# Side-chain requirements of a minibinder against an F5/8 type C domain

A protein surface rich in charged and polar groups is difficult to bind, because each group that a partner covers gives up water and needs a suitable contact in return. The site studied here, on an F5/8 type C domain-containing protein from Actinomycetes, posed this problem with a mixture of carboxylates, amides, arginines and aromatic rings spread over strands, loops and a short helix.

Target sequence: MPSSTLHLIENCFVTDSSGCHRYDFWNEQALFDGRPDTGWCPPSRTEPFTEYLDIDLGSVCTPVRIRIQRRPAPKVSTGFPPILCVVAFPDGQPPRTVLSEEDIQAPAGGWWEHDLEPVPTRRLRLEAPNRIQRPNGTYVLQFMQLQLLEQ

Starting sequence of the 79-residue minibinder: DLFDDKQMTRLYLNFKYFVKVVLEDVKNGDPNARKEAKKAYNFGKRIIPRFPKDNPLGIELIAEMEKMLAELEEVIKNH

The predicted pose of the binder on its target:
């Protein structure tokens, strides 16, 4: 079914993460720059690893949908994680899981998107357990863009 | 709610490299450089108030980021 009219949360930025591979191309803030040729890649891992982002939304808002773009490089093993968990932090309340999804599939260069449980929050934490080993023995995550939408 | 040393260092490096990309785009005549400069500027303005001013690392990184904000302002005004 088509979504209702939604609006991009414009002022998102990353306040903490599991790191980045390079600050010039794989910088965490590139998730929000609108450029499909930049994005976030944490350091390559030699064992399964849960990558994470702590995202400040700029203000208290109620995100209702997340969209994440997969890297369009099919010759390079693209690290789109099969598992995502998103947690909101409502003021004066315990953290709330607003997304918990498994068996995620995203087309190369395409978008994966999903509804979120609506919880007013200034902060979201995204966690991506990565259990898919590349042929060279490493575990890699790559997101080109991340969008959070509100009504 | 102030950033700790690890957060400050990470956010400073994030900002610094985005400023470098913007300034290179200006040199190359990229028509989007002004828009990117505005985005980088707004990012800097949001993070700087959360750098602790009673911390030597915070003092140093604020000063560096303020210089970079001034460079971004020139791009915004002139492009």
């Amino acid at each position: 079914m088509p979504s209702s009219t939604l609006h991009l949360i414009e002022n998102c930025f990353v306040t903490d993460s599991s790191g980045c591979h390079r600050y010039d191309f794989w910088n965490e803030q590139a998730l929000f720059d609108g450029r499909p040729d930049t994005g976030w890649c944490p350091p390559s891992r030699t064992e399964p690893f849960t990558e994470y982002l702590d995202i400040d939304l700029g203000s208290v808002c109620t995100p209702v949908r997340i969209r994440i773009q997969r890297r369009p490089a099919p010759k390079v093993s693209t690290g789109f994680p099969p598992i995502l968990c998103v947690v909101a932090f409502p003021d004066g309340q315990p953290p709330r899981t607003v997304l918990s999804e498994e068996d995620i599939q995203a087309p190369a260069g395409g978008w994966w998107e999903h509804d979120l449980e609506p919880v007013p929050t200034r902060r979201l934490r995204l966690e991506a357990p990565n259990r898919i080993q590349r042929p060279n023995g490493t575990y890699v995550l790559q997101f080109m863009q991340l969008q959070l939408l509100e009504q | 709610d102030l950033f700790d040393d690890k957060q400050m260092t990470r956010l400073y490096l994030n900002f610094k490299y985005f400023v470098k990309v913007v300034l290179e785009d200006v040199k190359n005549g990229d028509p989007n450089a002004r828009k990117e400069a505005k985005k980088a500027y707004n990012f800097g303005k949001r993070i700087i108030p959360r750098f602790p001013k009673d911390n030597p690392l915070g003092i140093e990184l604020i000063a560096e980021m303020e210089k970079m904000l001034a460079e971004l302002e020139e791009v915004i005004k002139n492009h």

All structures and outcomes described here were predicted by computation, and none was checked by experiment. Each variant was made from the best design at that point, termed the parent, and compared with it. Substitutions always refer to the binder, and they were carried forward only where stated.

## The contact faces of helices 1 and 2

The variant R10V+K39I lowered predicted affinity. In the parent, R10 on helix 1 formed a salt bridge with target D16, and K39 on helix 2 hydrogen-bonded to the backbone of target D33. Neither hydrocarbon replacement could make such a bond, and the variant could not be placed reliably on the target. The effects of the two substitutions were not separated.

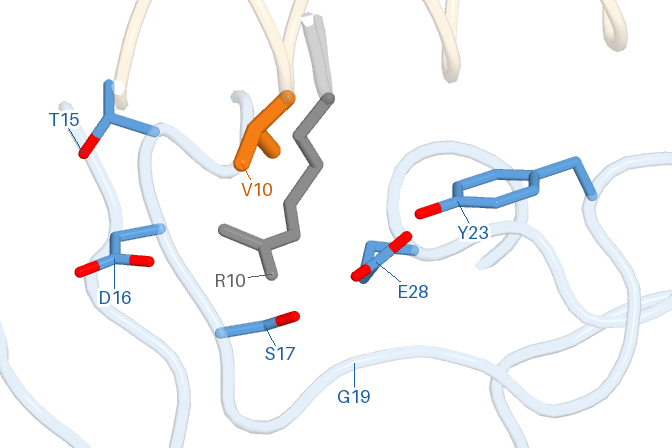
R10V is shown with target T15, D16, S17 and E28, with the old side chain in gray, the new one in orange and target residues in blue. Throughout, dashed lines are the polar contacts of just the one model drawn; the description keeps to bonds found in a majority of the models.

With L13K+F18S, predicted affinity stayed about the same. Binder L13 had rested against target Y23 and binder F18 had only grazed target D33, while neither replacement held a persistent contact. A new salt bridge between binder K6 and target D16 may have offset the lost packing.

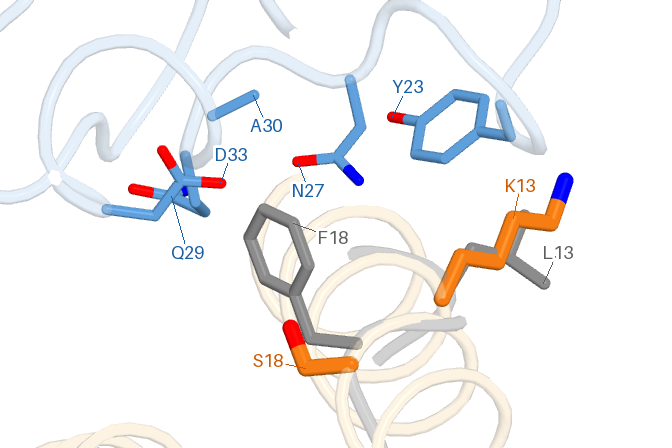
L13K and F18S are shown with target Y23, N27, Q29, A30 and D33.

Predicted affinity fell with F18I+F43Y. Binder F43 had packed against target F13 and Q29, and the variant had no well-defined binding mode. Because binder F18 made only a marginal contact, the added hydroxyl at position 43 was a plausible cause, although it was not tested alone.

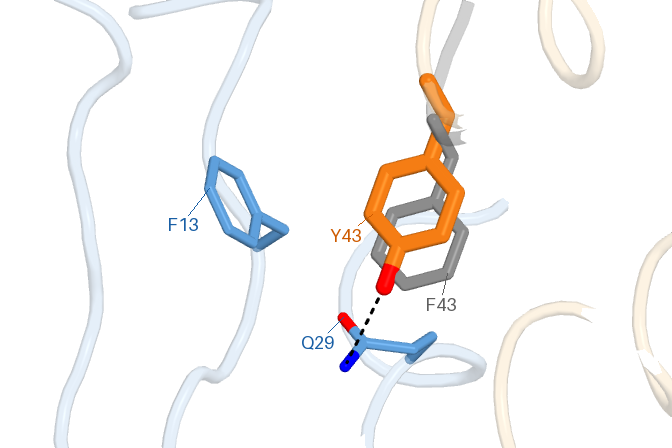
F43Y is shown beside target F13 and Q29.

R46N+R50V also reduced predicted affinity. Binder R46 had lain against target N11 and hydrogen-bonded to it, while binder R50 had paired with target D56 despite the nearby positive charge of target R122. No dependable complex emerged, perhaps because the shorter side chains could not reach these partners.

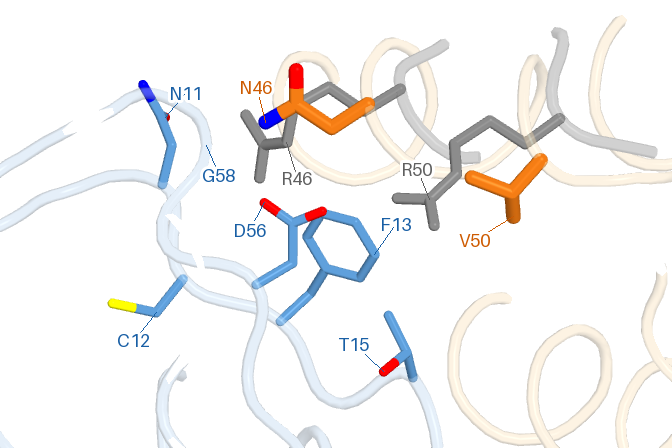
R46N and R50V are shown with target N11, F13, T15 and D56.

The single substitution K39E caused predicted affinity to fall. Lysine had donated a hydrogen bond to the backbone of target D33, which a carboxylate cannot do. Repulsion from that aspartate may have added to the cost, but the variant's placement was too uncertain to show it.

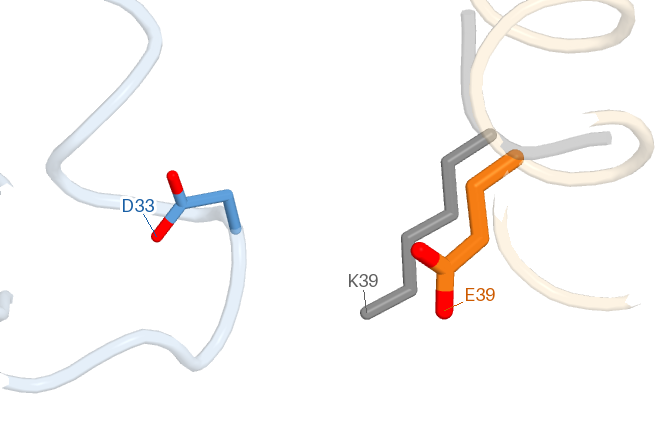
K39E is shown next to target D33.

For N14L, predicted affinity was lower than the parent's. Binder N14 had hydrogen-bonded to E28 and Q29 in the target's short helix and packed against the latter. Leucine is similar in size but lacks the amide, so the loss of a well-defined complex suggested that this position depended on polar bonding.

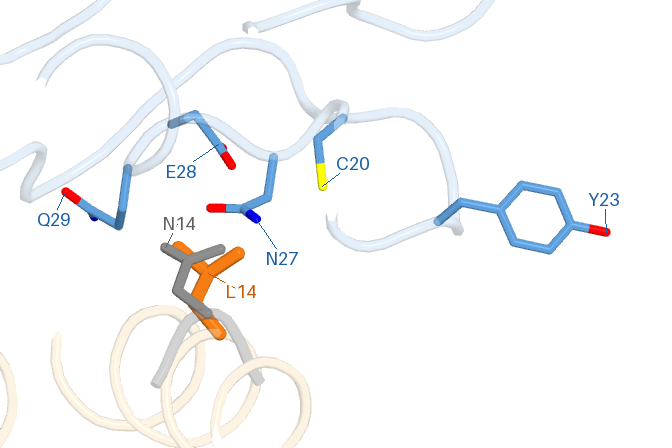
N14L is shown among target Y23, N27, E28 and Q29.

## The target loops around D24 and R35

E36Q raised predicted affinity sharply. Binder E36 had made only glancing contact with target R35, whereas glutamine packed against that arginine and hydrogen-bonded to the backbone of target D33. The amide probably helped by supplying a hydrogen-bond donor and removing negative charge near the aspartate, with little change in shape. This variant became the parent.

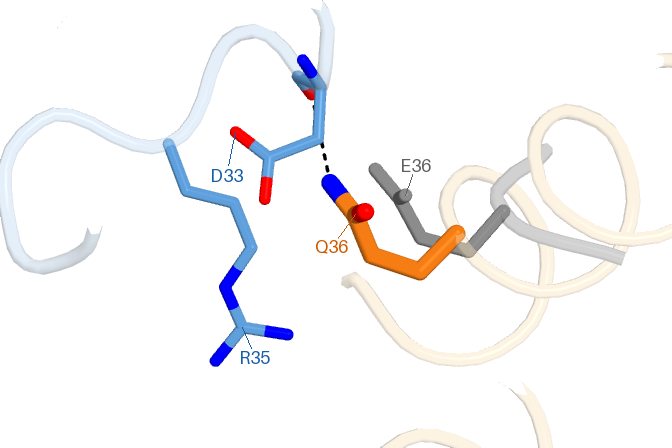
E36Q is shown with target D33 and R35.

Predicted affinity rose with Y17G+V21R. Glycine gave up most of the tyrosine's packing on target Y23 and D24. Binder V21 had scarcely reached target D24 and R35, but the longer arginine lay against target F25, albeit near the like charge of target R35. Binder R10 also gained a hydrogen bond to target S17. Neither substitution could be credited alone, and both were carried forward.

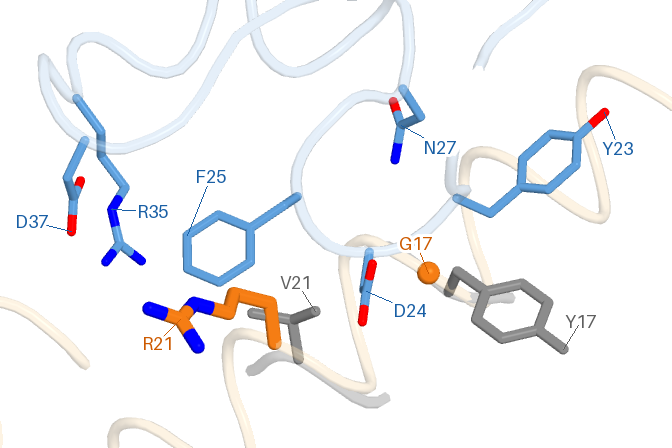
Y17G and V21R are shown with target Y23, D24, F25 and R35.

G17S lowered predicted affinity. Serine packed against target Y23 and hydrogen-bonded to its backbone, where glycine had hardly made contact. Elsewhere, however, binder R10 lost its hydrogen bond to target S17, and binder N14 lost a backbone hydrogen bond with target N27. The local gain may have come at the price of a shift in helix 1.

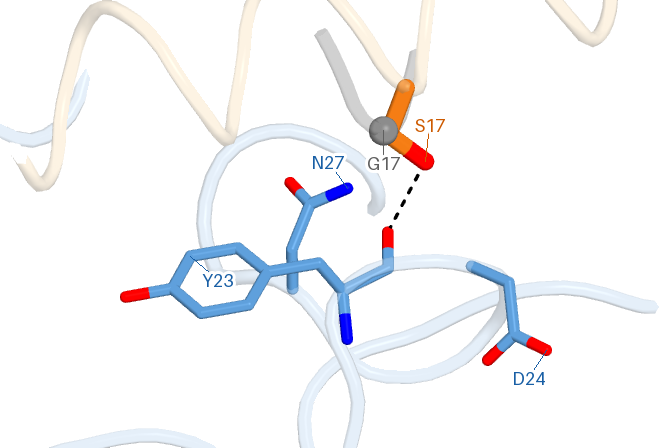
G17S is shown beside target Y23, D24 and N27.

With R21I, predicted affinity declined. Isoleucine packed against target D24 as well as F25 and removed the like charge near target R35, so the contacts did not explain the result.

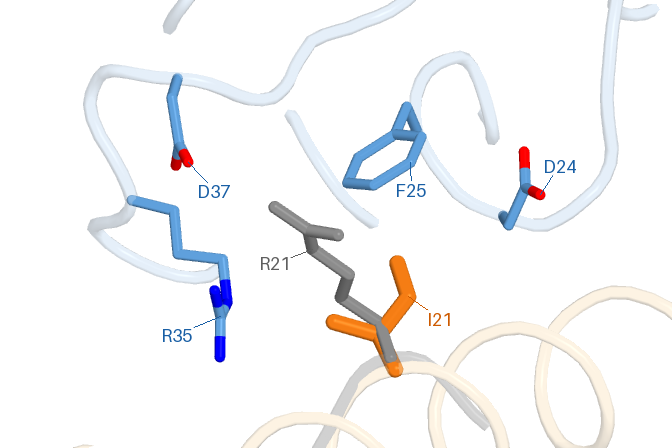
R21I is shown with target D24, F25, R35 and D37.

## The target strands and the D33 loop

R10L+F18Y produced a large rise in predicted affinity. Binder R10 had formed salt bridges with target D16 and E28 and a hydrogen bond with target S17, whereas leucine simply packed against T15 and D16 on the target strand. Tyrosine kept the phenylalanine's packing on target D33 and extended it to target Q29. Binder L11, K16 and K20 gained packing on target F13, Y23 and D24, respectively, although binder N14 lost a hydrogen bond to target Q29 and binder R46 lost its packing on target F13. Broader packing along helix 1 appeared to outweigh the lost polar bonds. The pair, whose separate contributions were unknown, entered the parent.

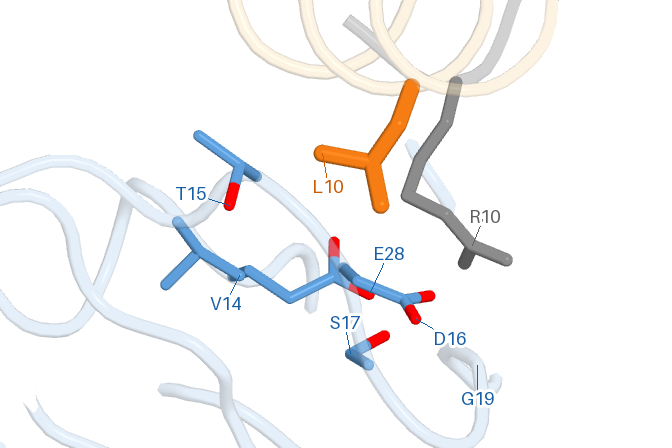
R10L is shown with target T15, D16, S17 and E28.

The reversion Q36E made predicted affinity fall steeply. Glutamate lost the hydrogen bond to the backbone of target D33 and only brushed target R35. Packing by binder K16, Y18 and K20 also disappeared, and new contacts from binder K6 and N14 evidently did not compensate. The glutamine on helix 2 thus seemed to help seat helix 1.

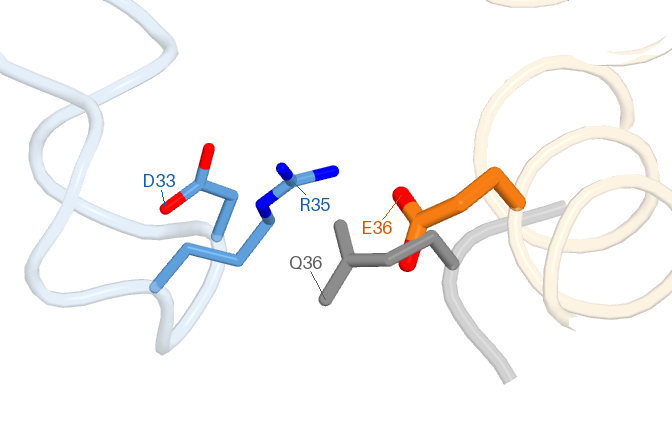
Q36E is shown beside target D33 and R35.

Predicted affinity dropped sharply with K16F+F43T. In the parent, K16 packed against target Y23 and F43 against target F13 and Q29, but the variant gave no reliable arrangement. Threonine is small and favors helices poorly, so losing the ring was a plausible cause, though K16F may have contributed.

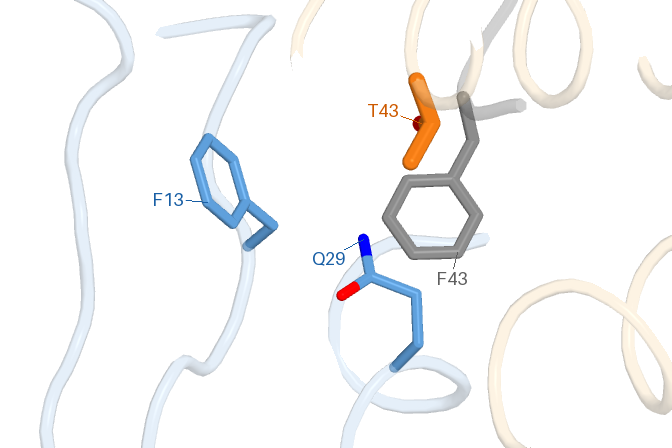
F43T is shown with target F13 and Q29.

Q36D brought a large fall in predicted affinity. Aspartate formed a salt bridge with target R35 in place of glutamine's packing there and its bond to the backbone of target D33. Binder N14 regained a hydrogen bond to target Q29, but binder K16, K20 and R46 lost packing. As with glutamate, an opposite charge near the arginine appeared to be a poor exchange for the amide.

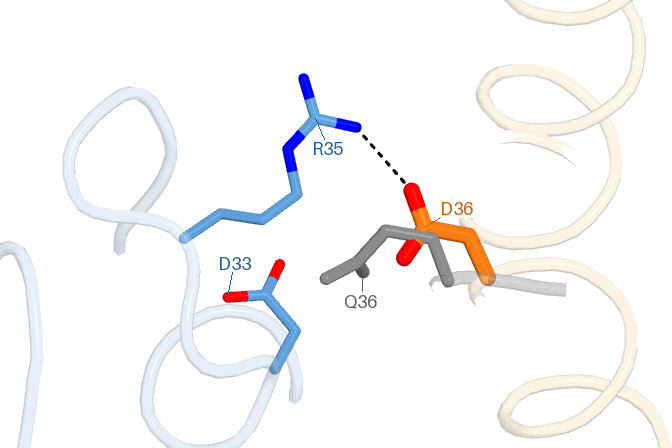
Q36D is shown next to target D33 and R35.

Lengthening an acidic side chain through D25E reduced predicted affinity. Both residues formed a salt bridge with target R35, but in the variant binder K20 no longer packed against target D24. Accommodating the extra methylene may have disturbed the neighboring fit.

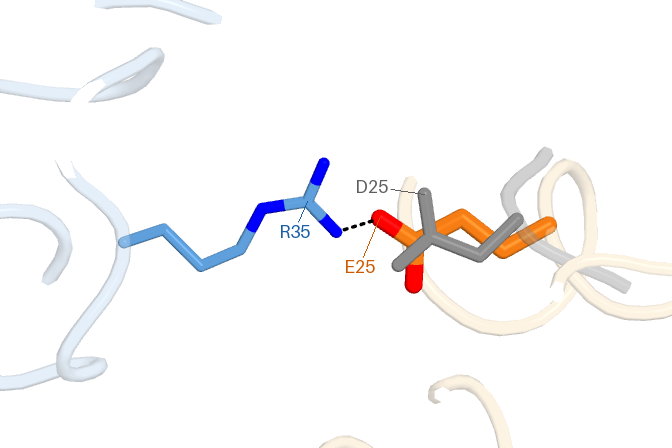
D25E is shown with target R35.

## The target helix and the surrounding surface

With N14Y+K16E, predicted affinity fell far below the parent's. Binder N14 had hydrogen-bonded to target N27, E28 and Q29, and binder K16 had rested on target Y23. The variant could not be positioned with confidence. A bulky ring may have crowded the polar network, or the new carboxylate may have been repelled by this acidic surface.

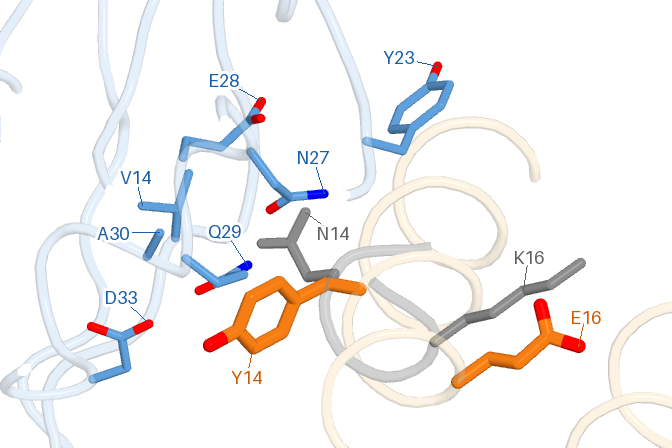
N14Y and K16E are shown with target Y23, N27, E28 and Q29.

Q36K+R46S greatly lowered predicted affinity. Lysine lost glutamine's contacts and placed a positive charge near target R35. Serine gave up arginine's hydrogen bond and packing with target N11 and only skimmed target F13. Binder K16 and K20 also lost their contacts with target Y23 and D24. Either substitution could have been responsible.

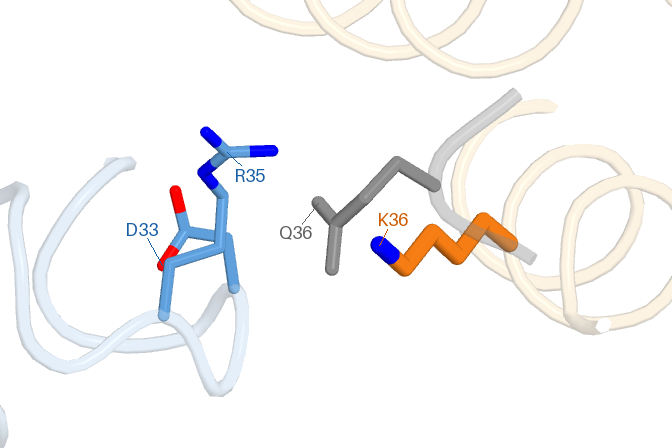
Q36K is shown with target D33 and R35.

A steep fall in predicted affinity followed R21N+I47W. In this parent, R21 packed against target F25 and also formed a salt bridge with target D33, while I47 packed against target F13. No trustworthy complex was obtained. Asparagine lacked arginine's reach and charge, and tryptophan may have been too large for its site.

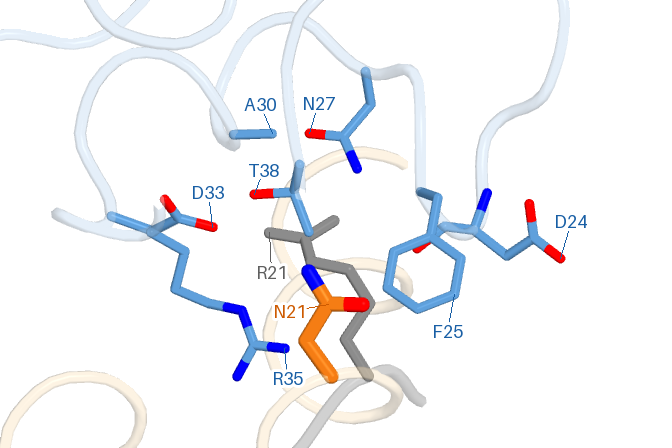
R21N is shown among target D24, F25, D33 and R35.

R21A+R50V likewise caused predicted affinity to drop sharply. The substitutions removed the arginines that paired with target D33 and D56, along with the packing on target F25, and left the binding mode unresolved. Both positive charges may have mattered, although position 50 was never changed alone.

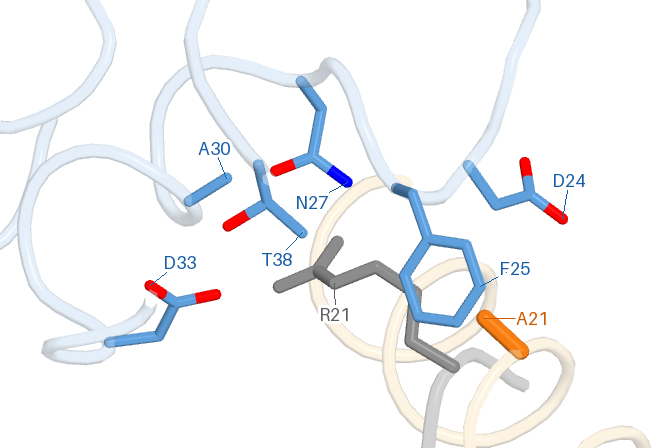
R21A is shown with target D24, F25, N27 and D33.

## The interface as a whole

The best design combined R10L+Y17G+F18Y+V21R+E36Q. Its interface was modelled with confidence, and its predicted affinity was far above that of the starting design.

Final sequence: DLFDDKQMTLLYLNFKGYVKRVLEDVKNGDPNARKQAKKAYNFGKRIIPRFPKDNPLGIELIAEMEKMLAELEEVIKNH

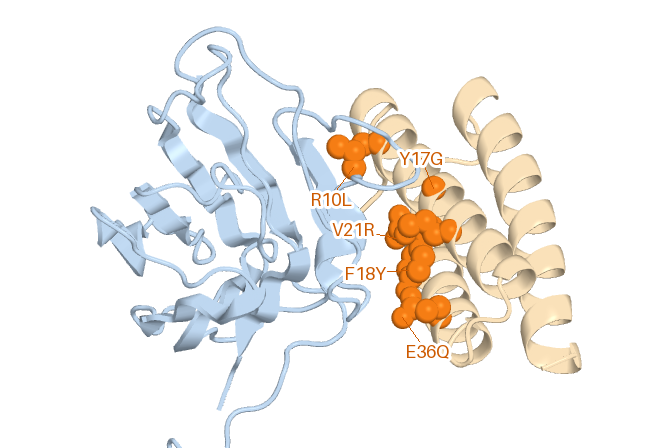
The final complex is shown with the target in pale blue, the binder in pale orange and the side chains that differ from the start as orange spheres.

The predictions favored a binder that combined broad packing with precisely placed polar groups. Single substitutions gave the clearest preferences: glutamine at binder position 36 against target D33 and R35, asparagine at 14 against the target helix, and arginine at 21 against target F25 and D33. Aspartate was preferred to glutamate at 25 as the partner of target R35, and glycine to serine at 17.

Support for the other positions came from paired substitutions and modelled contacts. Leucine at binder position 10 and tyrosine at 18 were favored together. The hydrophobic binder residues F3, L11, F43 and I47 gathered around target F13, while binder L13 and K16 lay against target Y23. Long basic side chains at binder positions 6, 20, 46 and 50 reached target D16, D24, N11 and D56, respectively.

The predictions disfavored acidic residues at binder positions 36 and 39, near target D33, and the replacement of binder N14 by leucine. Every variant that altered binder F43 or shortened R21, R46 or R50 also lost predicted affinity. An added salt bridge or hydrogen bond was not enough in itself, and was best avoided where it cost packing or backbone bonds elsewhere along the helices.